# A nanobody against a DUF2283 domain-containing protein

The surface that this nanobody covered on its target, a DUF2283 domain-containing protein from Chloroflexota, was made of β-strand, neighbouring loops and a small piece of helix. Structures were computed, and every verdict on binding came from a prediction about the interface, not a measurement.

Target sequence: MWFATRTRRWSHPWLGRSDMARATYDPDADILYVMLRDGEKIERQTFLDDLRVIDHSATGVVVGVEFMCASEGVDLGDVPFARQVEDLIGRSGHSFRILV

Starting nanobody: EVQLVESGGGVVQPGGSLRLSCAASGFTFSIYIMYWYRQAAGIERELIASISRRGRARYVDSVKGRFTISRDNSENTMYLQMNSLRAEDTGLYYCAKLNVRPGEEVPVGDVTYYWGQGTLVTVSS

Predicted structure:
Amino acid sequence: MWFATRTRRWSHPWLGRSDMARATYDPDADILYVMLRDGEKIERQTFLDDLRVIDHSATGVVVGVEFMCASEGVDLGDVPFARQVEDLIGRSGHSFRILV
Amino acid sequence: EVQLVESGGGVVQPGGSLRLSCAASGFTFSIYIMYWYRQAAGIERELIASISRRGRARYVDSVKGRFTISRDNSENTMYLQMNSLRAEDTGLYYCAKLNVRPGEEVPVGDVTYYWGQGTLVTVSS
């Protein structure tokens, strides 16, 4: 369900330290999630397109970035904190083709 | 005011082809990502294809190589060319869009879909 995050949350059991930035991948949904701020409540979202959603706190802080269809490429164009996002993806333990 | 009107459904034999259309009005079609969903009896509505505003297509595995999504922004119309149809393709086909502009920041929970009425595709001998 490529767009379930708009109405039905994808979720992963918390697997590591709650205050660390990381990337996680759900291979069944083909969703790559980059969490920039753990423990922050998501209150607002920016839909860059059908494959890329930016999550924000109430004060506008970027909490995370969601990439759908990640196995077909991960487009970092217009993604905030793109260097940090790319670095976290590279350290995720999964291999993705990065589109710029 | 937003309207999405699907057409082109019908009865076709296995191996046949159909072309669906989605006529859009009430919004700036050219800037929205558009979607095709389908619903077979007893099954939840499933996404089958999407097309970006610039024409980049995505498909679920079950239709890859058989279905082609396209759009004509000058006609405010999206299409689904369906080839090599199978009995399991039978269902009600919907076009859809999100209620938000690309790049618009909105409160969580304010995102919904606009749906068309659907067009019925029946694949049977």

Residues are numbered sequentially along each chain, not by an antibody scheme. Each round compared a nanobody variant with the parent sequence, the best design up to that point.

## The CDR3 loop

Round 1 made V108N in the starting design, which had no reliable pose and so no assignable contacts. Predicted affinity decreased. The variant could not be placed either, leaving the cost of this polar side chain unexplained.

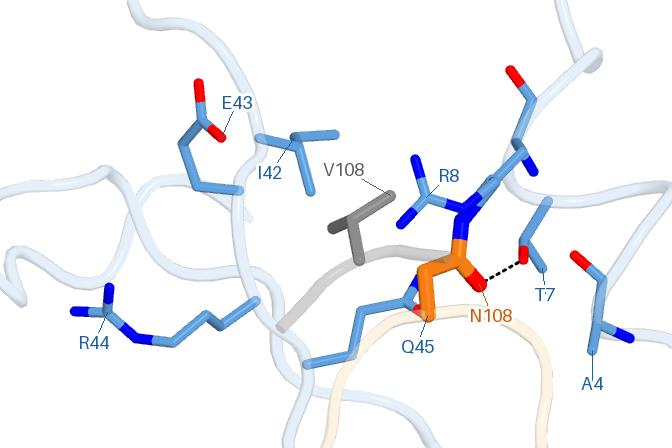
V108N near target R8 and I42 to Q45, with the old side chain in gray, the new one in orange and target residues in blue. The close-ups each come from a single predicted structure, whose polar contacts are dashed; some don't hold up in repeat predictions, and the text doesn't count them.

Round 2 tried P107L on the adjacent proline, whose partners were likewise unknown. The result was a predicted loss, and no dependable pose emerged to account for it.

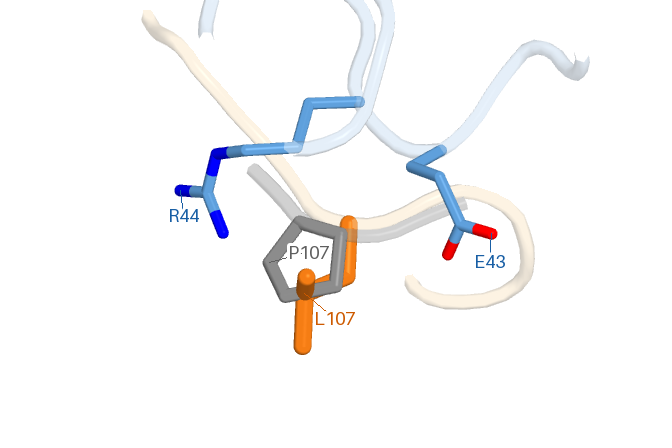
P107L beside target E43 and R44.

In round 3, E105I exchanged a glutamate, also without defined contacts, for a hydrophobic residue. This lowered predicted affinity. The pose stayed uncertain, and simply removing the charge appeared insufficient.

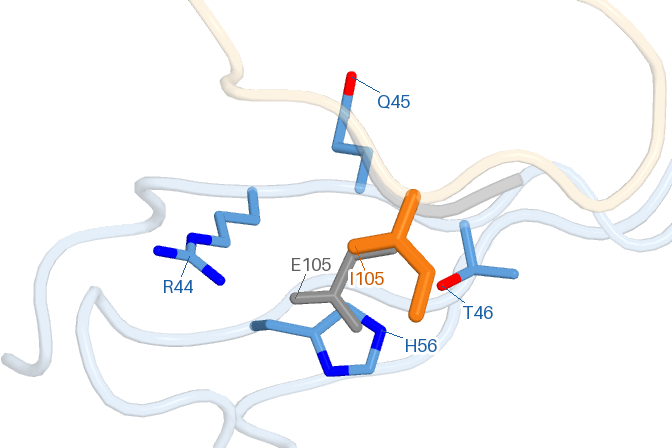
E105I with target R44, Q45, T46 and H56.

Round 4 applied E105T+P107W to the same unplaced starting design. The pair brought a predicted gain and became the parent sequence. The nanobody now had a defined pose: its T105 lay against target R44 and T46 and hydrogen-bonded to the latter, while its W107 rested on target E43 and R44. Threonine is branched like isoleucine but adds a hydroxyl, which may suit this polar strand, although neither mutation was tested alone.

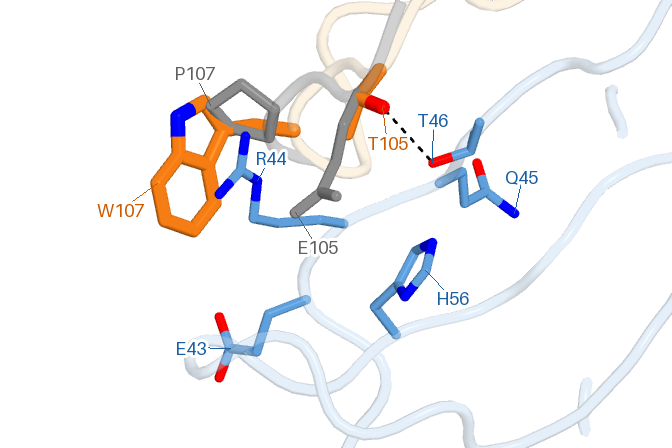
E105T+P107W along target E43 to T46.

## CDR2 and the central patch

Round 5 introduced R58L in CDR2, where the arginine had hydrogen-bonded to the backbone of target D28 and formed a salt bridge while pressed against target D30. Predicted affinity increased, and the mutation was kept. The leucine sat against target A29, suggesting that nonpolar packing was worth more here than polar bonds that must compete with water.

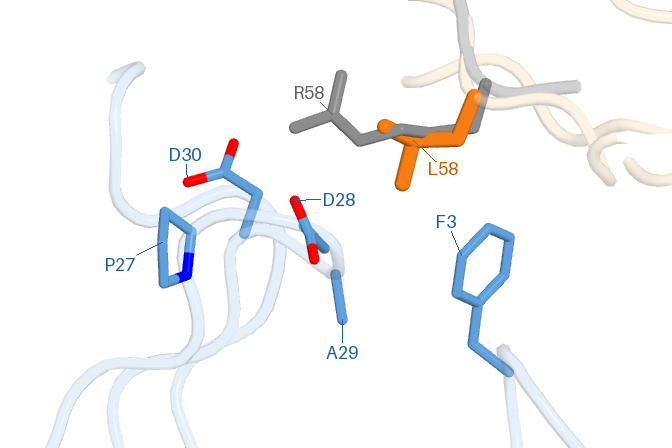
R58L near target D28, A29 and D30.

Round 6 combined I33Y+W107Y. Binder I33, in CDR1, had nestled against target D50, L51 and C69 with a backbone hydrogen bond to D50, and binder W107 had covered target E43 and R44. A large predicted loss followed. The nanobody could no longer be placed with confidence. Tyrosine may have been too bulky for the isoleucine's site, but the two mutations were not separated.

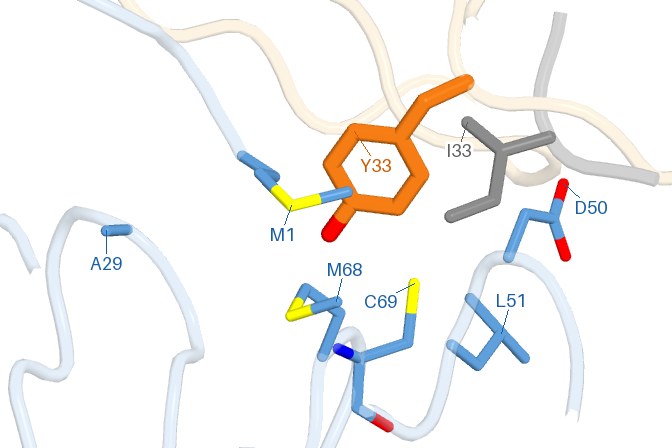
I33Y among target D50, L51, M68 and C69.

Round 7 made V100I at a CDR3 valine that leaned on target F47. It gave a predicted gain and was carried forward. The isoleucine kept that contact and also reached target D49, so its extra carbon probably filled spare room.

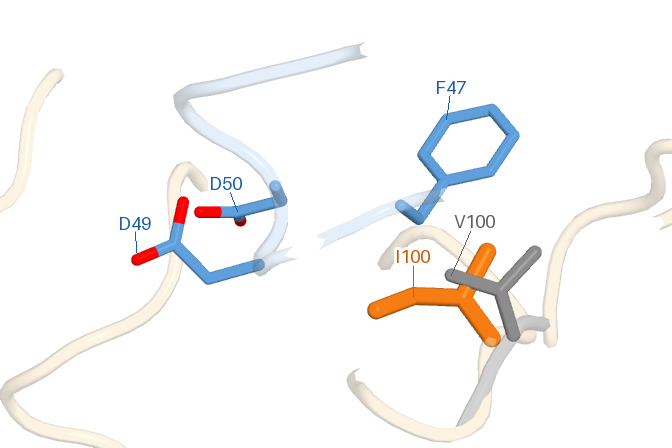
V100I with target F47, D49 and D50.

In round 8, R56S removed a CDR2 arginine that had a salt bridge to target D30 and a hydrogen bond to target S71. Predicted affinity was essentially unchanged, and the parent sequence stayed. The pose shifted, with the serine only grazing target E72. The arginine's bonds apparently offered little net benefit.

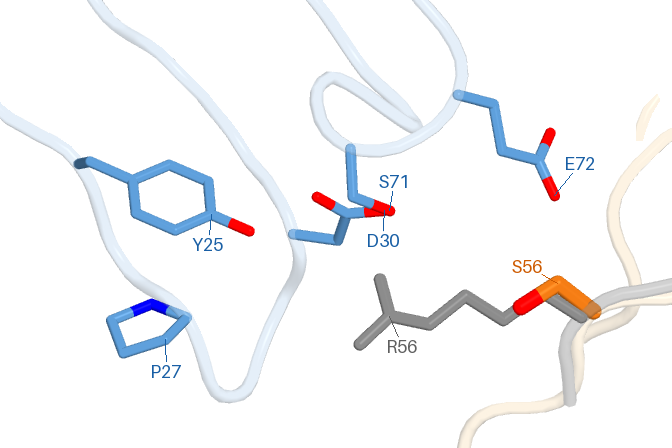
R56S near target D30, S71 and E72.

Round 9 tested Y32K at a CDR1 tyrosine in faint contact with target D50. The prediction held level, so the mutation was not adopted. The lysine lay against target D50 and formed a salt bridge with it, but binder L98 lost its contact with the same aspartate. The two effects may have cancelled.

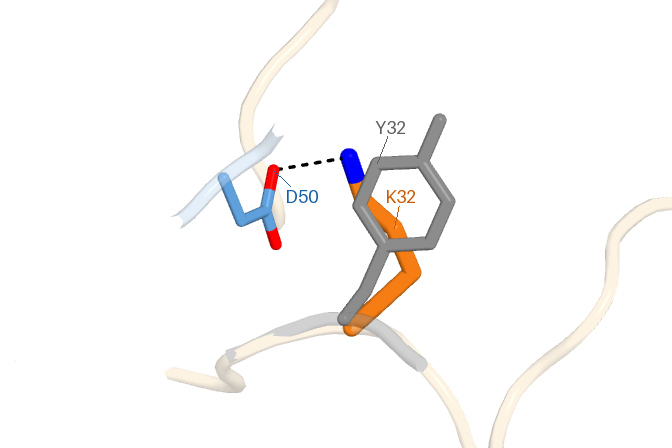
Y32K beside target D50.

Round 10 made S52N+R101M+P102A. Binder S52 had touched target C69 and hydrogen-bonded to target E72. Binder R101 and P102 had only brushed target F47, with the proline also skimming target L48. Predicted affinity decreased sharply. The new residues kept those contacts, but binder I33 parted from target C69, and binder L98 from target F47 and D50. Losing the proline's rigidity or enlarging the serine could have disturbed that packing indirectly, though no single mutation could be blamed.

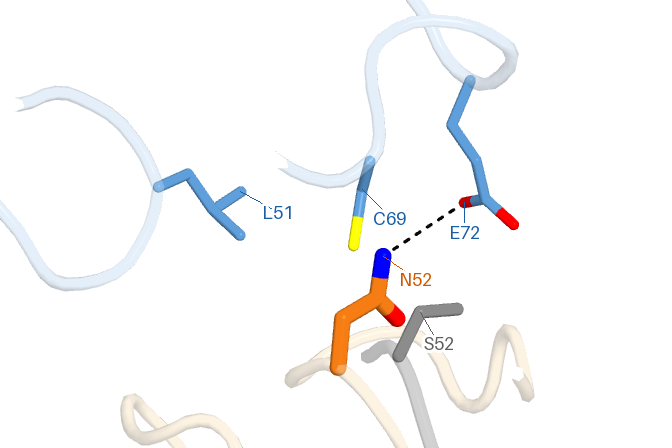
S52N with target L51, C69 and E72.

## The paired strand and the CDR2 flank

Round 11 tried V106I+W107D. Binder V106 had shared a backbone hydrogen bond with target Q45 and rested on target F47, while binder W107 lay across target E43 and R44. There was neither a clear predicted gain nor a loss, and the parent sequence was retained. The isoleucine preserved the valine's interactions, whereas the aspartate hardly reached the tryptophan's partners. A large ring at binder position 107 therefore seemed dispensable.

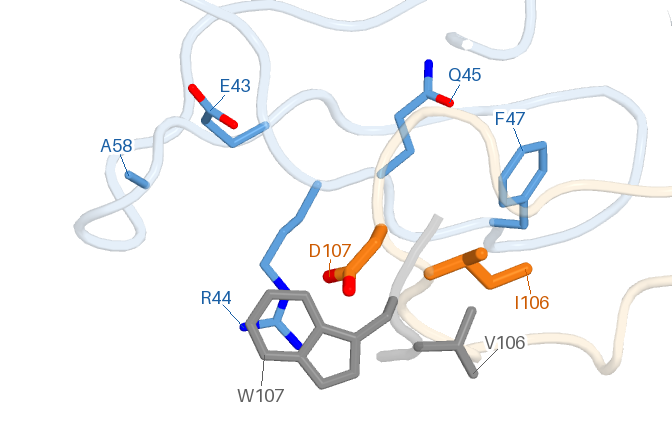
V106I+W107D beside target E43, R44, Q45 and F47.

In round 12, L58K replaced the leucine that sat against target A29. The predicted loss was large. The lysine traded that packing for a hydrogen bond to the backbone of target D28, a bond the original arginine had also made. Both cationic residues ranked below leucine, pointing to a preference for a nonpolar side chain despite the nearby acids.

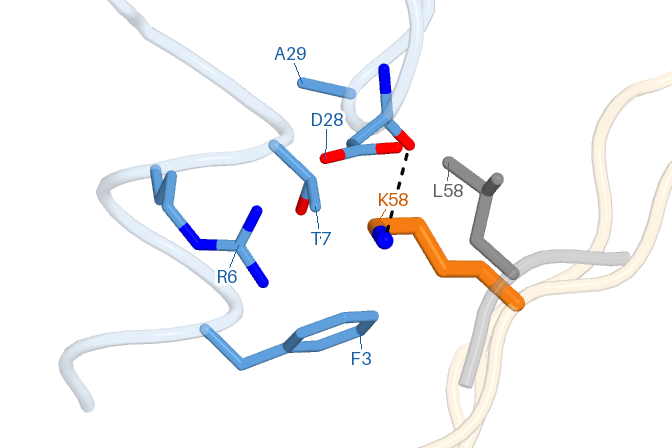
L58K near target R6, D28 and A29.

Round 13 combined S52F+R56L+L98I. In the parent sequence, the serine had contacted target C69 and E72, the arginine target D30 and S71, and the leucine target F47 and D50. Predicted affinity fell steeply. Binder F52 now met target F3, D50 and L51, binder L56 met target C69, and binder I98 had no stable partner. Binder I33 also lost target L51 and C69, and binder L58 lost target A29. The new CDR2 side chains may have displaced I33, although the altered branching at position 98 could also have contributed.

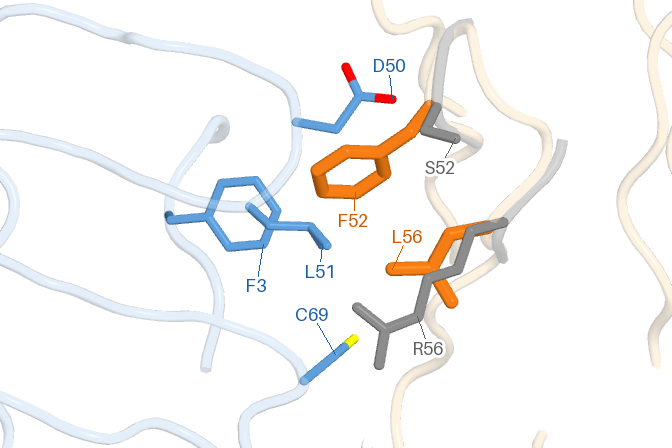
S52F+R56L with target F3, D50, L51 and C69, the old binder overlaid on the new pose.

Round 14 made R56S+V106I+W107K, replacing the binder residues that engaged target D30 and S71, Q45 and F47, and E43 and R44, respectively. Predicted affinity increased, and all three mutations entered the parent sequence. Binder I106 kept the valine's backbone bond and packing, while the serine lightly touched target E72 and the lysine skimmed target E43 and R44. These contacts did not explain the gain. R56S alone and V106I with W107D had been neutral, so attraction between the lysine and target E43 was a possible factor, but W107K was never isolated.

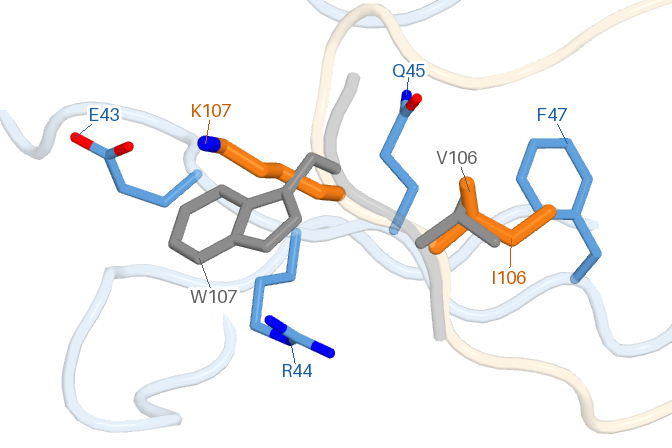
V106I+W107K with target E43, R44, Q45 and F47, the old binder overlaid on the new pose.

## Around the target's aromatic residues and D50

Round 15 introduced Y35E+Y59Q+L98D. Binder Y35 had lain against target H12 and P13, hydrogen-bonding to the histidine. Binder Y59 had grazed target W14, and binder L98 had fitted against target W10, F47 and D50. The variant suffered a large predicted loss. In a shifted pose, the glutamate scarcely reached target M1, the glutamine had no lasting contact, and the aspartate formed a salt bridge with target R6. Binder R53 gained packing against target D50, but binder Y32 lost it, and binder I33 lost its backbone bond to that residue and its contact with target L51. Acids were probably poor substitutes on this largely aromatic surface, though their individual effects were unresolved.

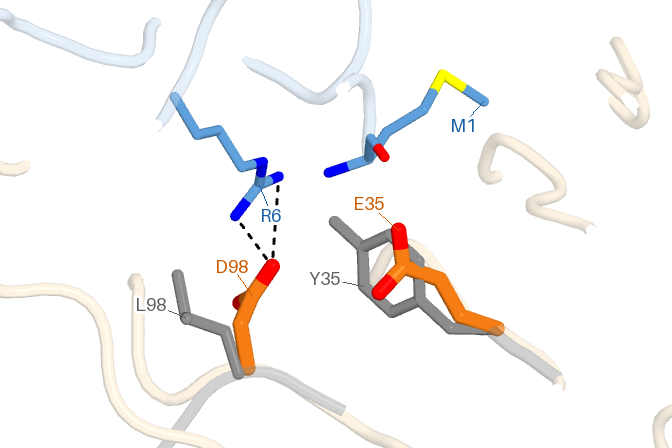
Y35E+L98D with target M1 and R6, the old binder overlaid on the new pose.

In round 16, R53Y changed a CDR2 arginine that formed a salt bridge with target D50 and rested on target L51. Predicted affinity decreased. The tyrosine kept only the leucine contact. Binder S56 gained packing and a backbone hydrogen bond with target E72, but binder L98 lost target F47 and D50, and binder I100 lost target D49. The salt bridge may have helped to seat that part of CDR3.

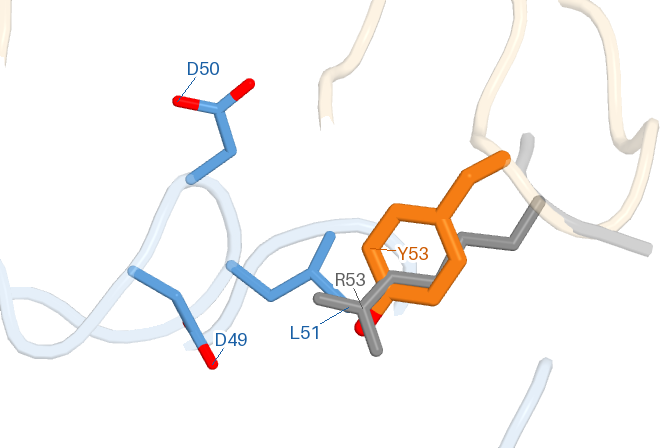
R53Y beside target D49, D50 and L51.

Round 17 made R101K at a CDR3 arginine in marginal contact with target F47. Predicted affinity stayed about the same, and the mutation was not kept. The lysine made an equally slight contact, as might be expected of a charge-preserving swap at the periphery.

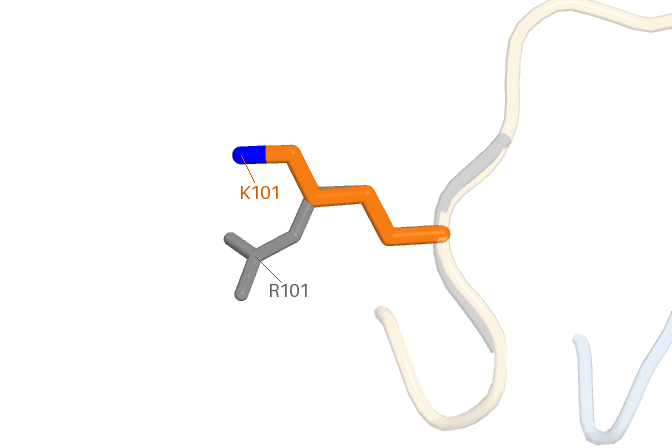
R101K, with no target residue near enough to be drawn.

## The whole interface

The best design was the round 14 variant, which showed a large predicted gain over the start and had a confidently modelled interface. It differed from the start by R56S+R58L+V100I+E105T+V106I+P107K.

Final nanobody: EVQLVESGGGVVQPGGSLRLSCAASGFTFSIYIMYWYRQAAGIERELIASISRRGSALYVDSVKGRFTISRDNSENTMYLQMNSLRAEDTGLYYCAKLNIRPGETIKVGDVTYYWGQGTLVTVSS

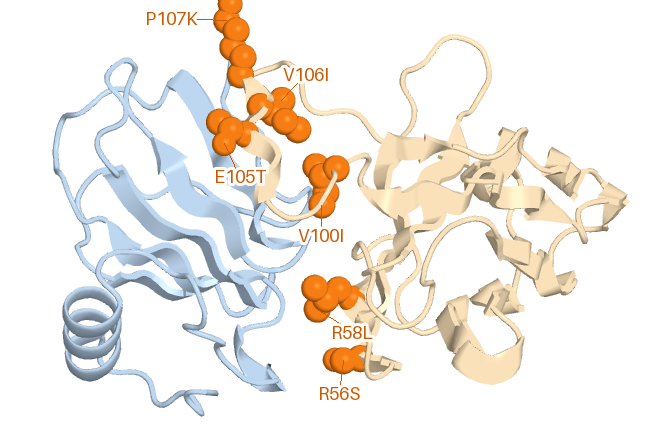
The final complex, with the target in pale blue, the binder in pale orange and the side chains that differ from the start as orange spheres.

The predictions favored a CDR3 that paired with the target's strand through backbone hydrogen bonds, from binder G103 and E104 to target F47, from binder I106 to target Q45, and from binder V108 to target E43. Along that strand, binder T105 supplied a small polar side chain for target T46, and V108 a compact nonpolar one. Binder position 107 accepted varied chemistry.

Aliphatic side chains carried much of the modelled packing. Binder L98, I100, I106 and V111 gathered around target F47, binder I33 met target L51 and C69, and binder L58 met target W14 and A29. Polar anchors came from binder R53 at target D50, binder Y35 at target H12 and binder S52 at target E72.

The predictions disfavored a positive charge at binder position 58, asparagine at 108, and tyrosine in place of R53. Less certainly, because those mutations came in groups, they also argued against bulky rings at binder positions 33 and 52 and acids at 35 and 98.